# Side-chain choices in a minibinder for a 14-3-3 protein

The target is a 14-3-3 domain-containing protein from Pentapetalae.

Target sequence: MATSSPREDNVYLAKLAEQAERYEEMVKFMETVVSAVPSSDELSVEERNLLSVAYKNVIGARRATSPSSVSTGPRSRLSCPRFAPES

Starting binder sequence: PNLLLALVRQGPRTAEEILLDVADDHPDDVEEMVEEFAARNADDEEVRRFARSTLREIRKKKSQ

Every structure and every effect on binding described here is computed, not measured.

## The first two helices

Is the mutant with N2→M, L3→F and V22→M predicted to improve on the starting binder? No, it is a regression. Binder L3 lies against target V27, E31, V34, L51 and Y55, whereas phenylalanine misses both valines. Binder M22 keeps valine's partners, target Y55 and K56, and M2 finds no lasting contact. Binder L7, L19 and M33 all leave target Y55, suggesting disturbed packing, though no single replacement can be blamed. The starting binder remains the working design.

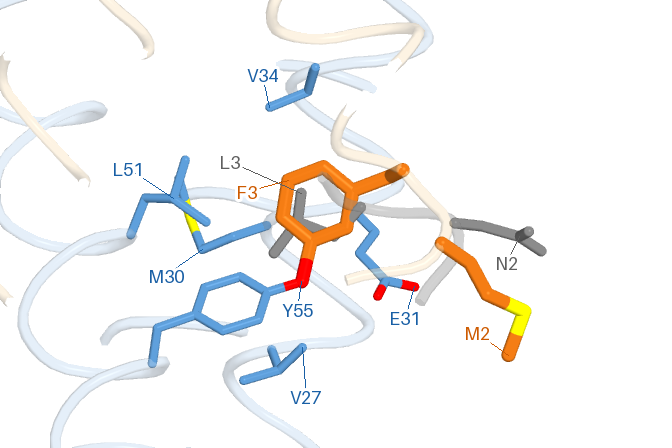
L3→F and N2→M near target V27, E31, V34, L51 and Y55, with old side chains gray, new ones orange and target residues blue. Here and below, any dashes link polar atoms that lie close in one sampled model; the text goes by what most predictions agree on, which may be fewer bonds.

Is there any predicted binding penalty from I18→L? Yes, a penalty. In the binder's second helix, isoleucine rests on target L51, and leucine adds S52 and Y55. However, binder L7 and L19 lose their hold on that tyrosine. Moving the side chain's branch outward may crowd these neighbors.

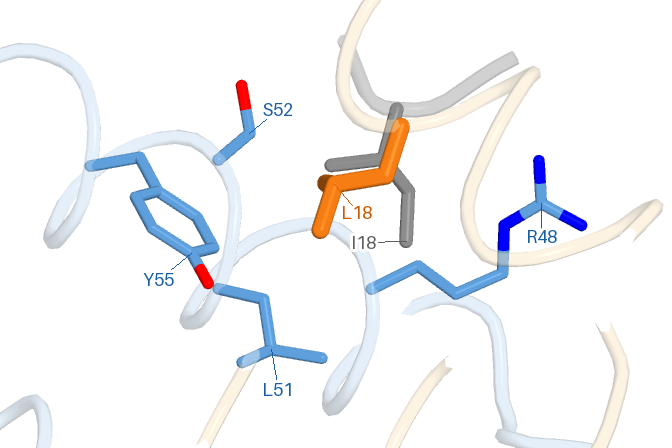
I18→L with target R48, L51, S52 and Y55.

Would swapping the working design for the Q10→H mutant improve predicted binding? No, it is a lateral change, and glutamine stays. Binder Q10 touches target V37 and hydrogen-bonds to the backbone of D41, both in a loop. Histidine does the same and also reaches target L43, with no evident benefit.

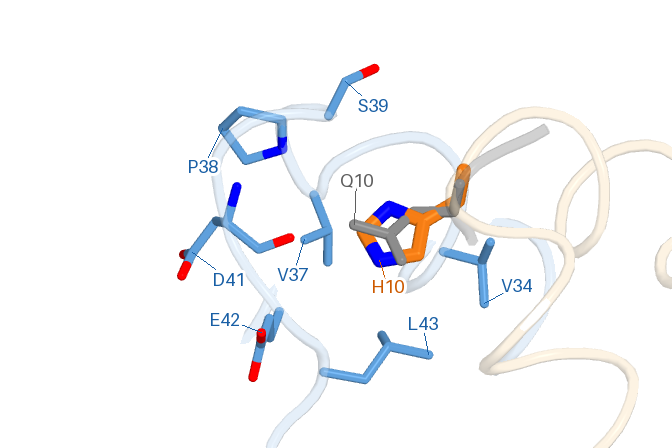
Q10→H with target V37, D41 and L43.

Do L3→R, A6→M and D25→W together weaken predicted binding? Yes, greatly, and the binder can no longer be placed reliably on the target. Before the change, binder L3 and A6 cover hydrophobic surface around target V34, while binder D25 forms a salt bridge with target K56. Putting a charge in that patch and removing the acid are both plausible causes, but their effects cannot be separated.

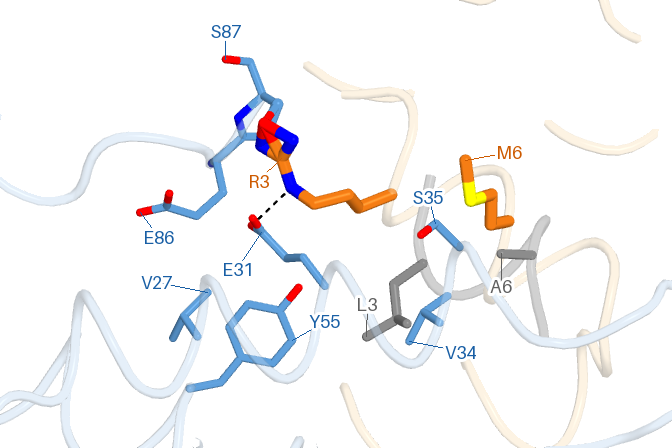
L3→R and A6→M with target V27, E31, V34, S35 and Y55.

## The loop after the second helix, and other sites

Does H26→Y cost anything in predicted binding? No, it gains binding, and this mutant becomes the working design. From a loop in the binder, histidine leans on target I59, while tyrosine also lies against K56 and R63. Lysine and arginine have greasy stems beneath their charged tips, and the larger ring probably benefits from covering them.

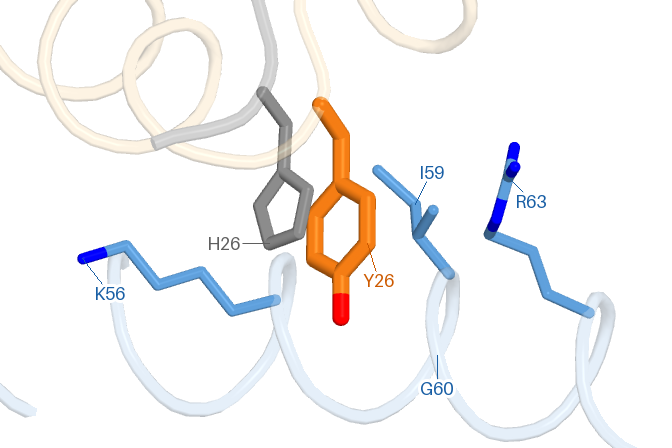
H26→Y with target K56, I59, G60 and R63.

Is the mutant with A6→Q, I18→M and Y26→W predicted to be a stronger binder, a weaker binder or no different? A much weaker binder. Binder Q6 trades packing on target V34 for a hydrogen bond to S35, and M18 trades target R48 for S52. Binder W26 gives up target R63 while gaining G60 and a hydrogen bond to the K56 backbone. Elsewhere, binder L3 leaves target V27, L19 leaves target Y55, and Q10 loses its bond to target D41. The new hydrogen bonds apparently cannot offset these losses.

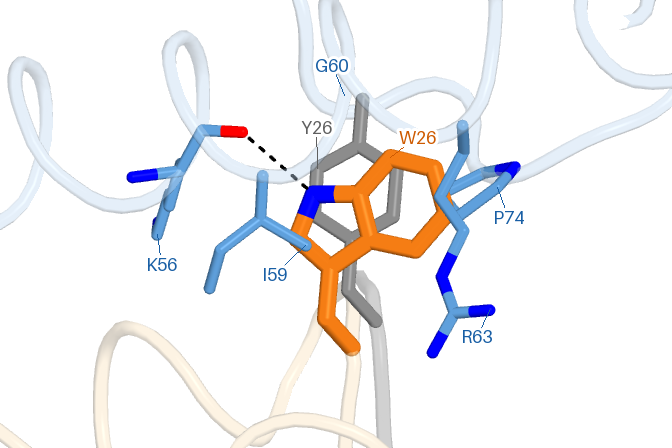
Y26→W with target K56, I59, G60 and R63.

Does N2→R represent an improvement in predicted binding? No, a regression. An arginine near target E31 looks like a route to a salt bridge, but it only grazes that residue, as asparagine does. Binder D29 gains packing on target R63, so the contacts leave the decline unexplained.

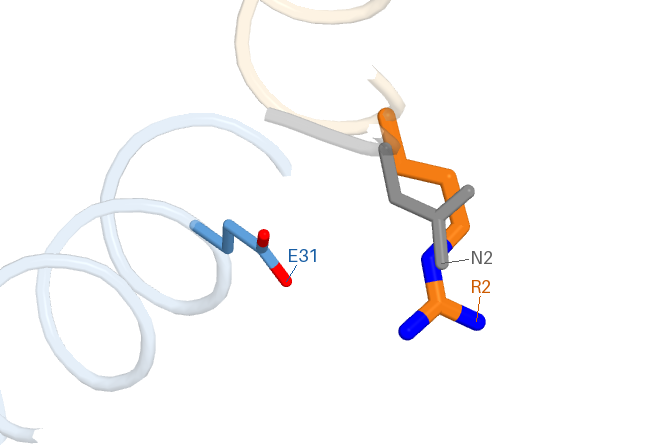
N2→R with target E31.

Does D24→W carry a predicted binding penalty? Yes, it does. At this site in the binder's second helix, neither side chain keeps contact with the target, so the interface offers no explanation. One possibility is that an exposed position suits an acid better than a large hydrophobic ring.

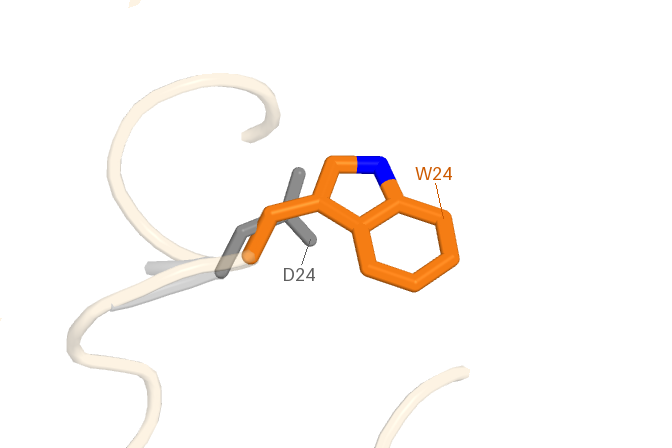
D24→W, with no target residue close enough to be drawn.

## Across the binder's three helices

Would adopting L3→V, T14→D and V22→L improve predicted binding? No, it is a large setback. The shorter binder V3 retains only target E31, and L22 loses target S52. Binder D14 turns threonine's contact with target R48 into a salt bridge, but sits near the like charge of target E42. Binder L19 and M33 leave target Y55, and Q10 loses its hydrogen bond to target D41. Lost packing and charge repulsion may both contribute.

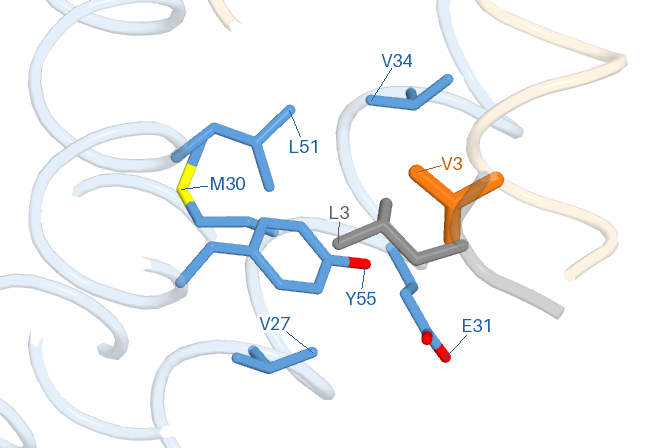
L3→V with target V27, E31, V34, L51 and Y55.

Do E17→Q, D24→W and V30→I weaken predicted binding? Yes, they do. Binder I30 settles against target I59, which valine only brushes, while Q17 loses glutamate's faint contact with target R48. Binder D21 drops its hydrogen bond to target S52, and D25 no longer lies against target K56. Binder W24 again has no steady partner, and since it is unfavorable alone, the other replacements cannot be judged.

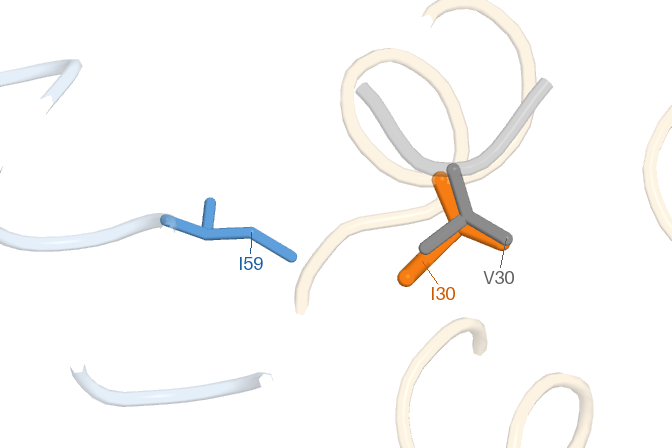
V30→I with target I59.

Does A6→L cost anything in predicted binding? No cost; binding holds, and the working design keeps alanine. That small first-helix side chain touches target V34, whereas leucine turns to E31, and binder L3 loses V34 as well. The extra bulk seems to rearrange the packing without improving it.

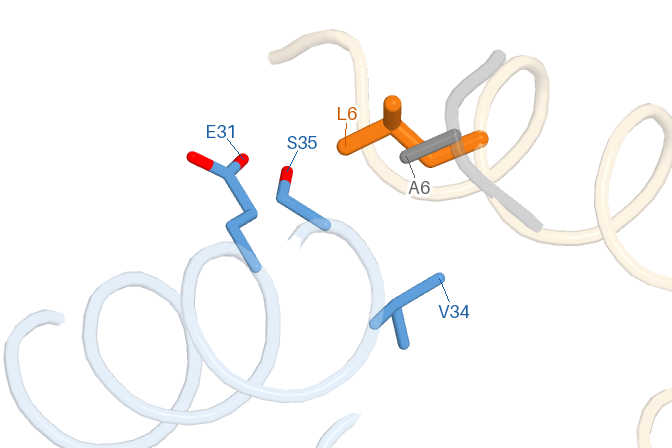
A6→L with target E31, V34 and S35.

Where do L3→Q, I18→L and D25→Y fall in the predictions: stronger binder, weaker binder or no change? A far weaker binder, with no dependable bound arrangement from which to read new contacts. The replacements affect binder L3 and I18, which both touch target L51 and Y55, and remove the acid paired with target K56. I18→L is already unfavorable alone in the starting binder, but its share here is unknown.

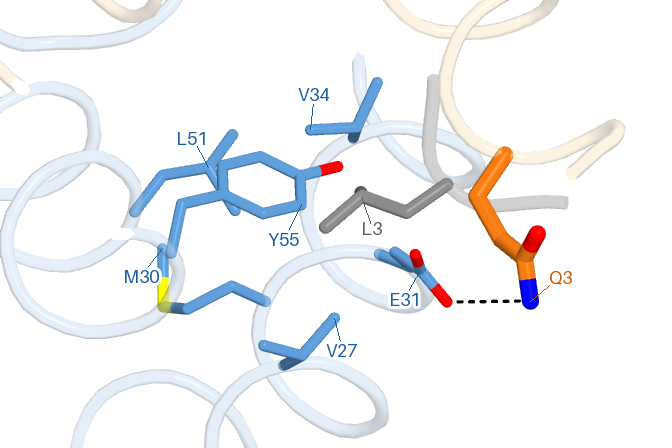
L3→Q with target V27, E31, V34, L51 and Y55.

Does combining Q10→H, D25→E and Y26→F represent an improvement in predicted binding? No, it is neither better nor worse, and the working design stands. Binder H10 gains target L43 but this time lacks the bond to D41. Binder E25 preserves the salt bridge with target K56, and F26 covers target K56, I59 and R63 as tyrosine does. This suggests that the charge at 25 and the ring at 26 matter more than the acid's length or the ring's hydroxyl.

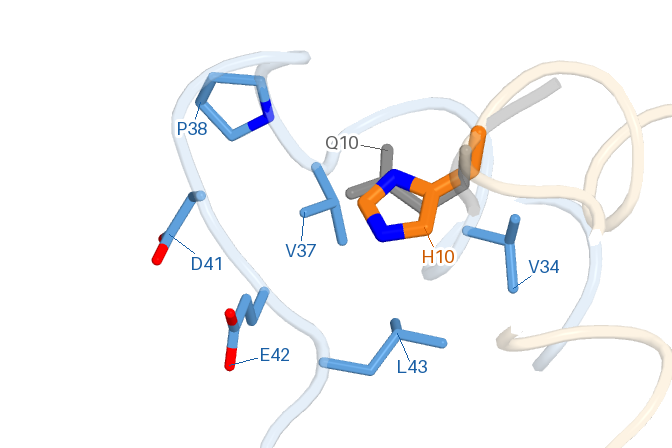
Q10→H with target V37, D41 and L43.

## The hydrophobic patch around target L51 and Y55

Is any binding penalty predicted for L3→Q alone? Yes, a penalty. Glutamine keeps only target E31, abandoning V27, V34, L51 and Y55, as might be expected of a polar amide facing hydrophobic side chains. Binder L19 and M33 also come off target Y55, and a new contact between binder T14 and target L43 does not appear to compensate.

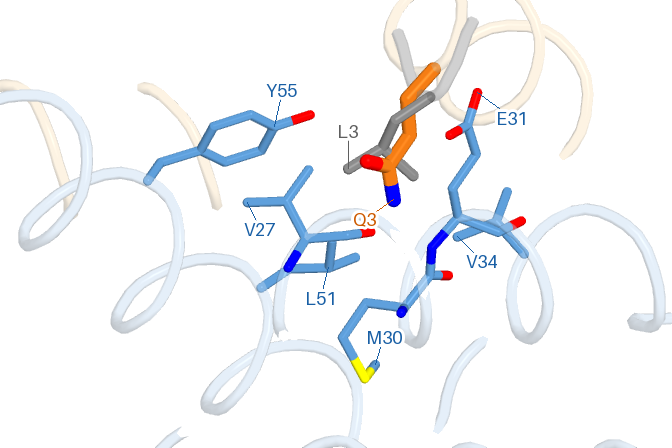
L3→Q with target V27, M30, E31, V34, L51 and Y55.

Would the L3→F mutant be expected to bind better than the working design? No, it is a setback. Phenylalanine keeps most of leucine's partners but misses target V27, and binder L19 again parts from target Y55. Hydrophobicity alone seems insufficient here, with leucine's branched shape probably fitting better than a flat ring.

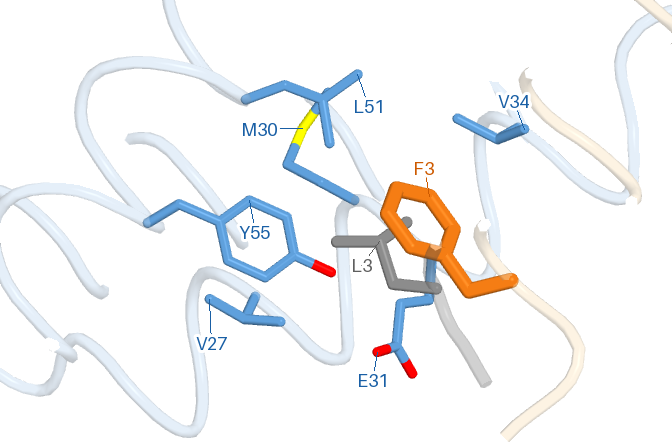
L3→F with target V27, E31, V34, L51 and Y55.

## The first two helices and the third

Do P1→S, Q10→H and I18→V weaken predicted binding? No, they strengthen it, and all three enter the working design. Binder S1 lightly touches target V27 and E31, where proline has no lasting contact. Binder H10 adds target L43 and keeps the bond to D41, while the smaller V18 releases target R48 but holds L51 and Y55. The backbone of binder L4 gains a hydrogen bond to target Y55. Q10→H alone is neutral in the starting binder, which hints at a role for the other replacements, though neither is tested alone.

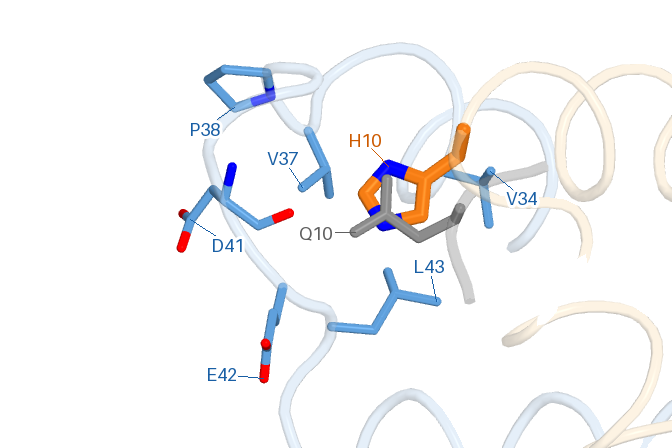
Q10→H with target V34, V37, D41 and L43.

Does E36→R cost anything in predicted binding? No, it gains binding and is carried forward. Neither glutamate nor arginine at this third-helix position keeps a contact with the target, so direct contacts do not account for the gain. Reversing the charge might act at longer range or within the binder itself.

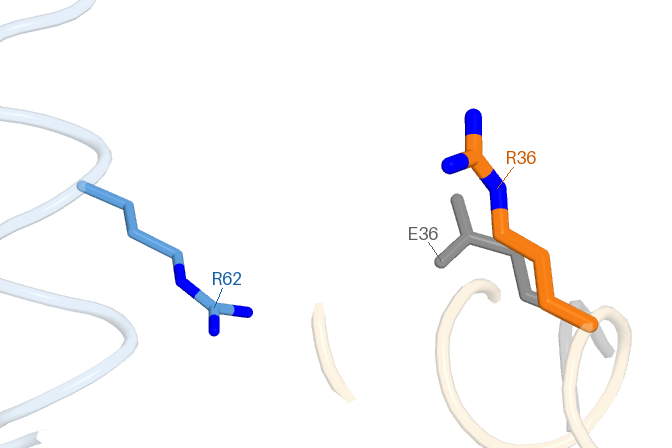
E36→R with target R62.

## The resulting interface

The best design overall carries P1→S, Q10→H, I18→V, H26→Y and E36→R. It is predicted to bind far better than the starting binder, and its interface is modelled with confidence.

Final binder sequence: SNLLLALVRHGPRTAEEVLLDVADDYPDDVEEMVERFAARNADDEEVRRFARSTLREIRKKKSQ

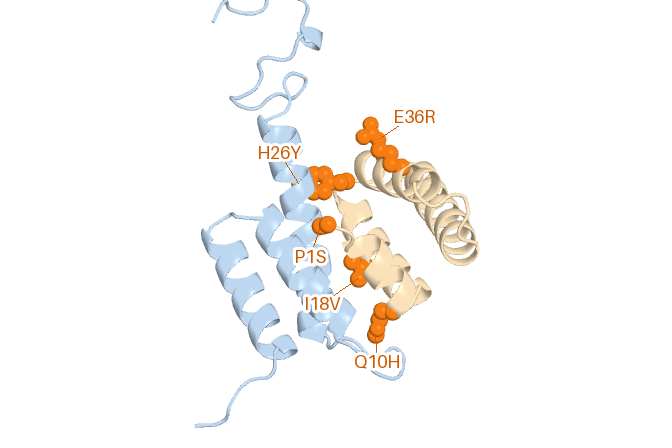
The whole final complex, with the target pale blue, the binder pale orange and side chains that differ from the start as orange spheres.

The predictions favor a close hydrophobic fit around target L51 and Y55. Binder position 3 prefers leucine, which also reaches target V27, M30 and E31, over an aromatic or polar side chain. Binder A6 and L7 cover target V34, and V18, L19, V22 and M33 surround target Y55, which also hydrogen-bonds to the backbone of binder L4. Position 18 accommodates valine or isoleucine, both branched close to the backbone. Every mutant that separates binder L19 from target Y55 is predicted to bind more weakly.

Beside this patch, the predictions favor acids at binder 21 and 25 for target K56, and at 29 for target R63. Tyrosine at binder 26 spans target K56, I59 and R63, and phenylalanine appears able to substitute. At the other edge, histidine or glutamine at binder 10 suits the target loop around V37, and binder T14 rests on target R48. Arginine at binder 36 is favored for reasons that remain unclear.

The changes to avoid, according to these predictions, are arginine at binder 2, replacement of L3, leucine at 18 and tryptophan at 24. An aromatic residue in place of the acid at 25 is also suspect, although it is only tested alongside other replacements. A new contact is worth judging by what its neighbors lose, especially around target Y55.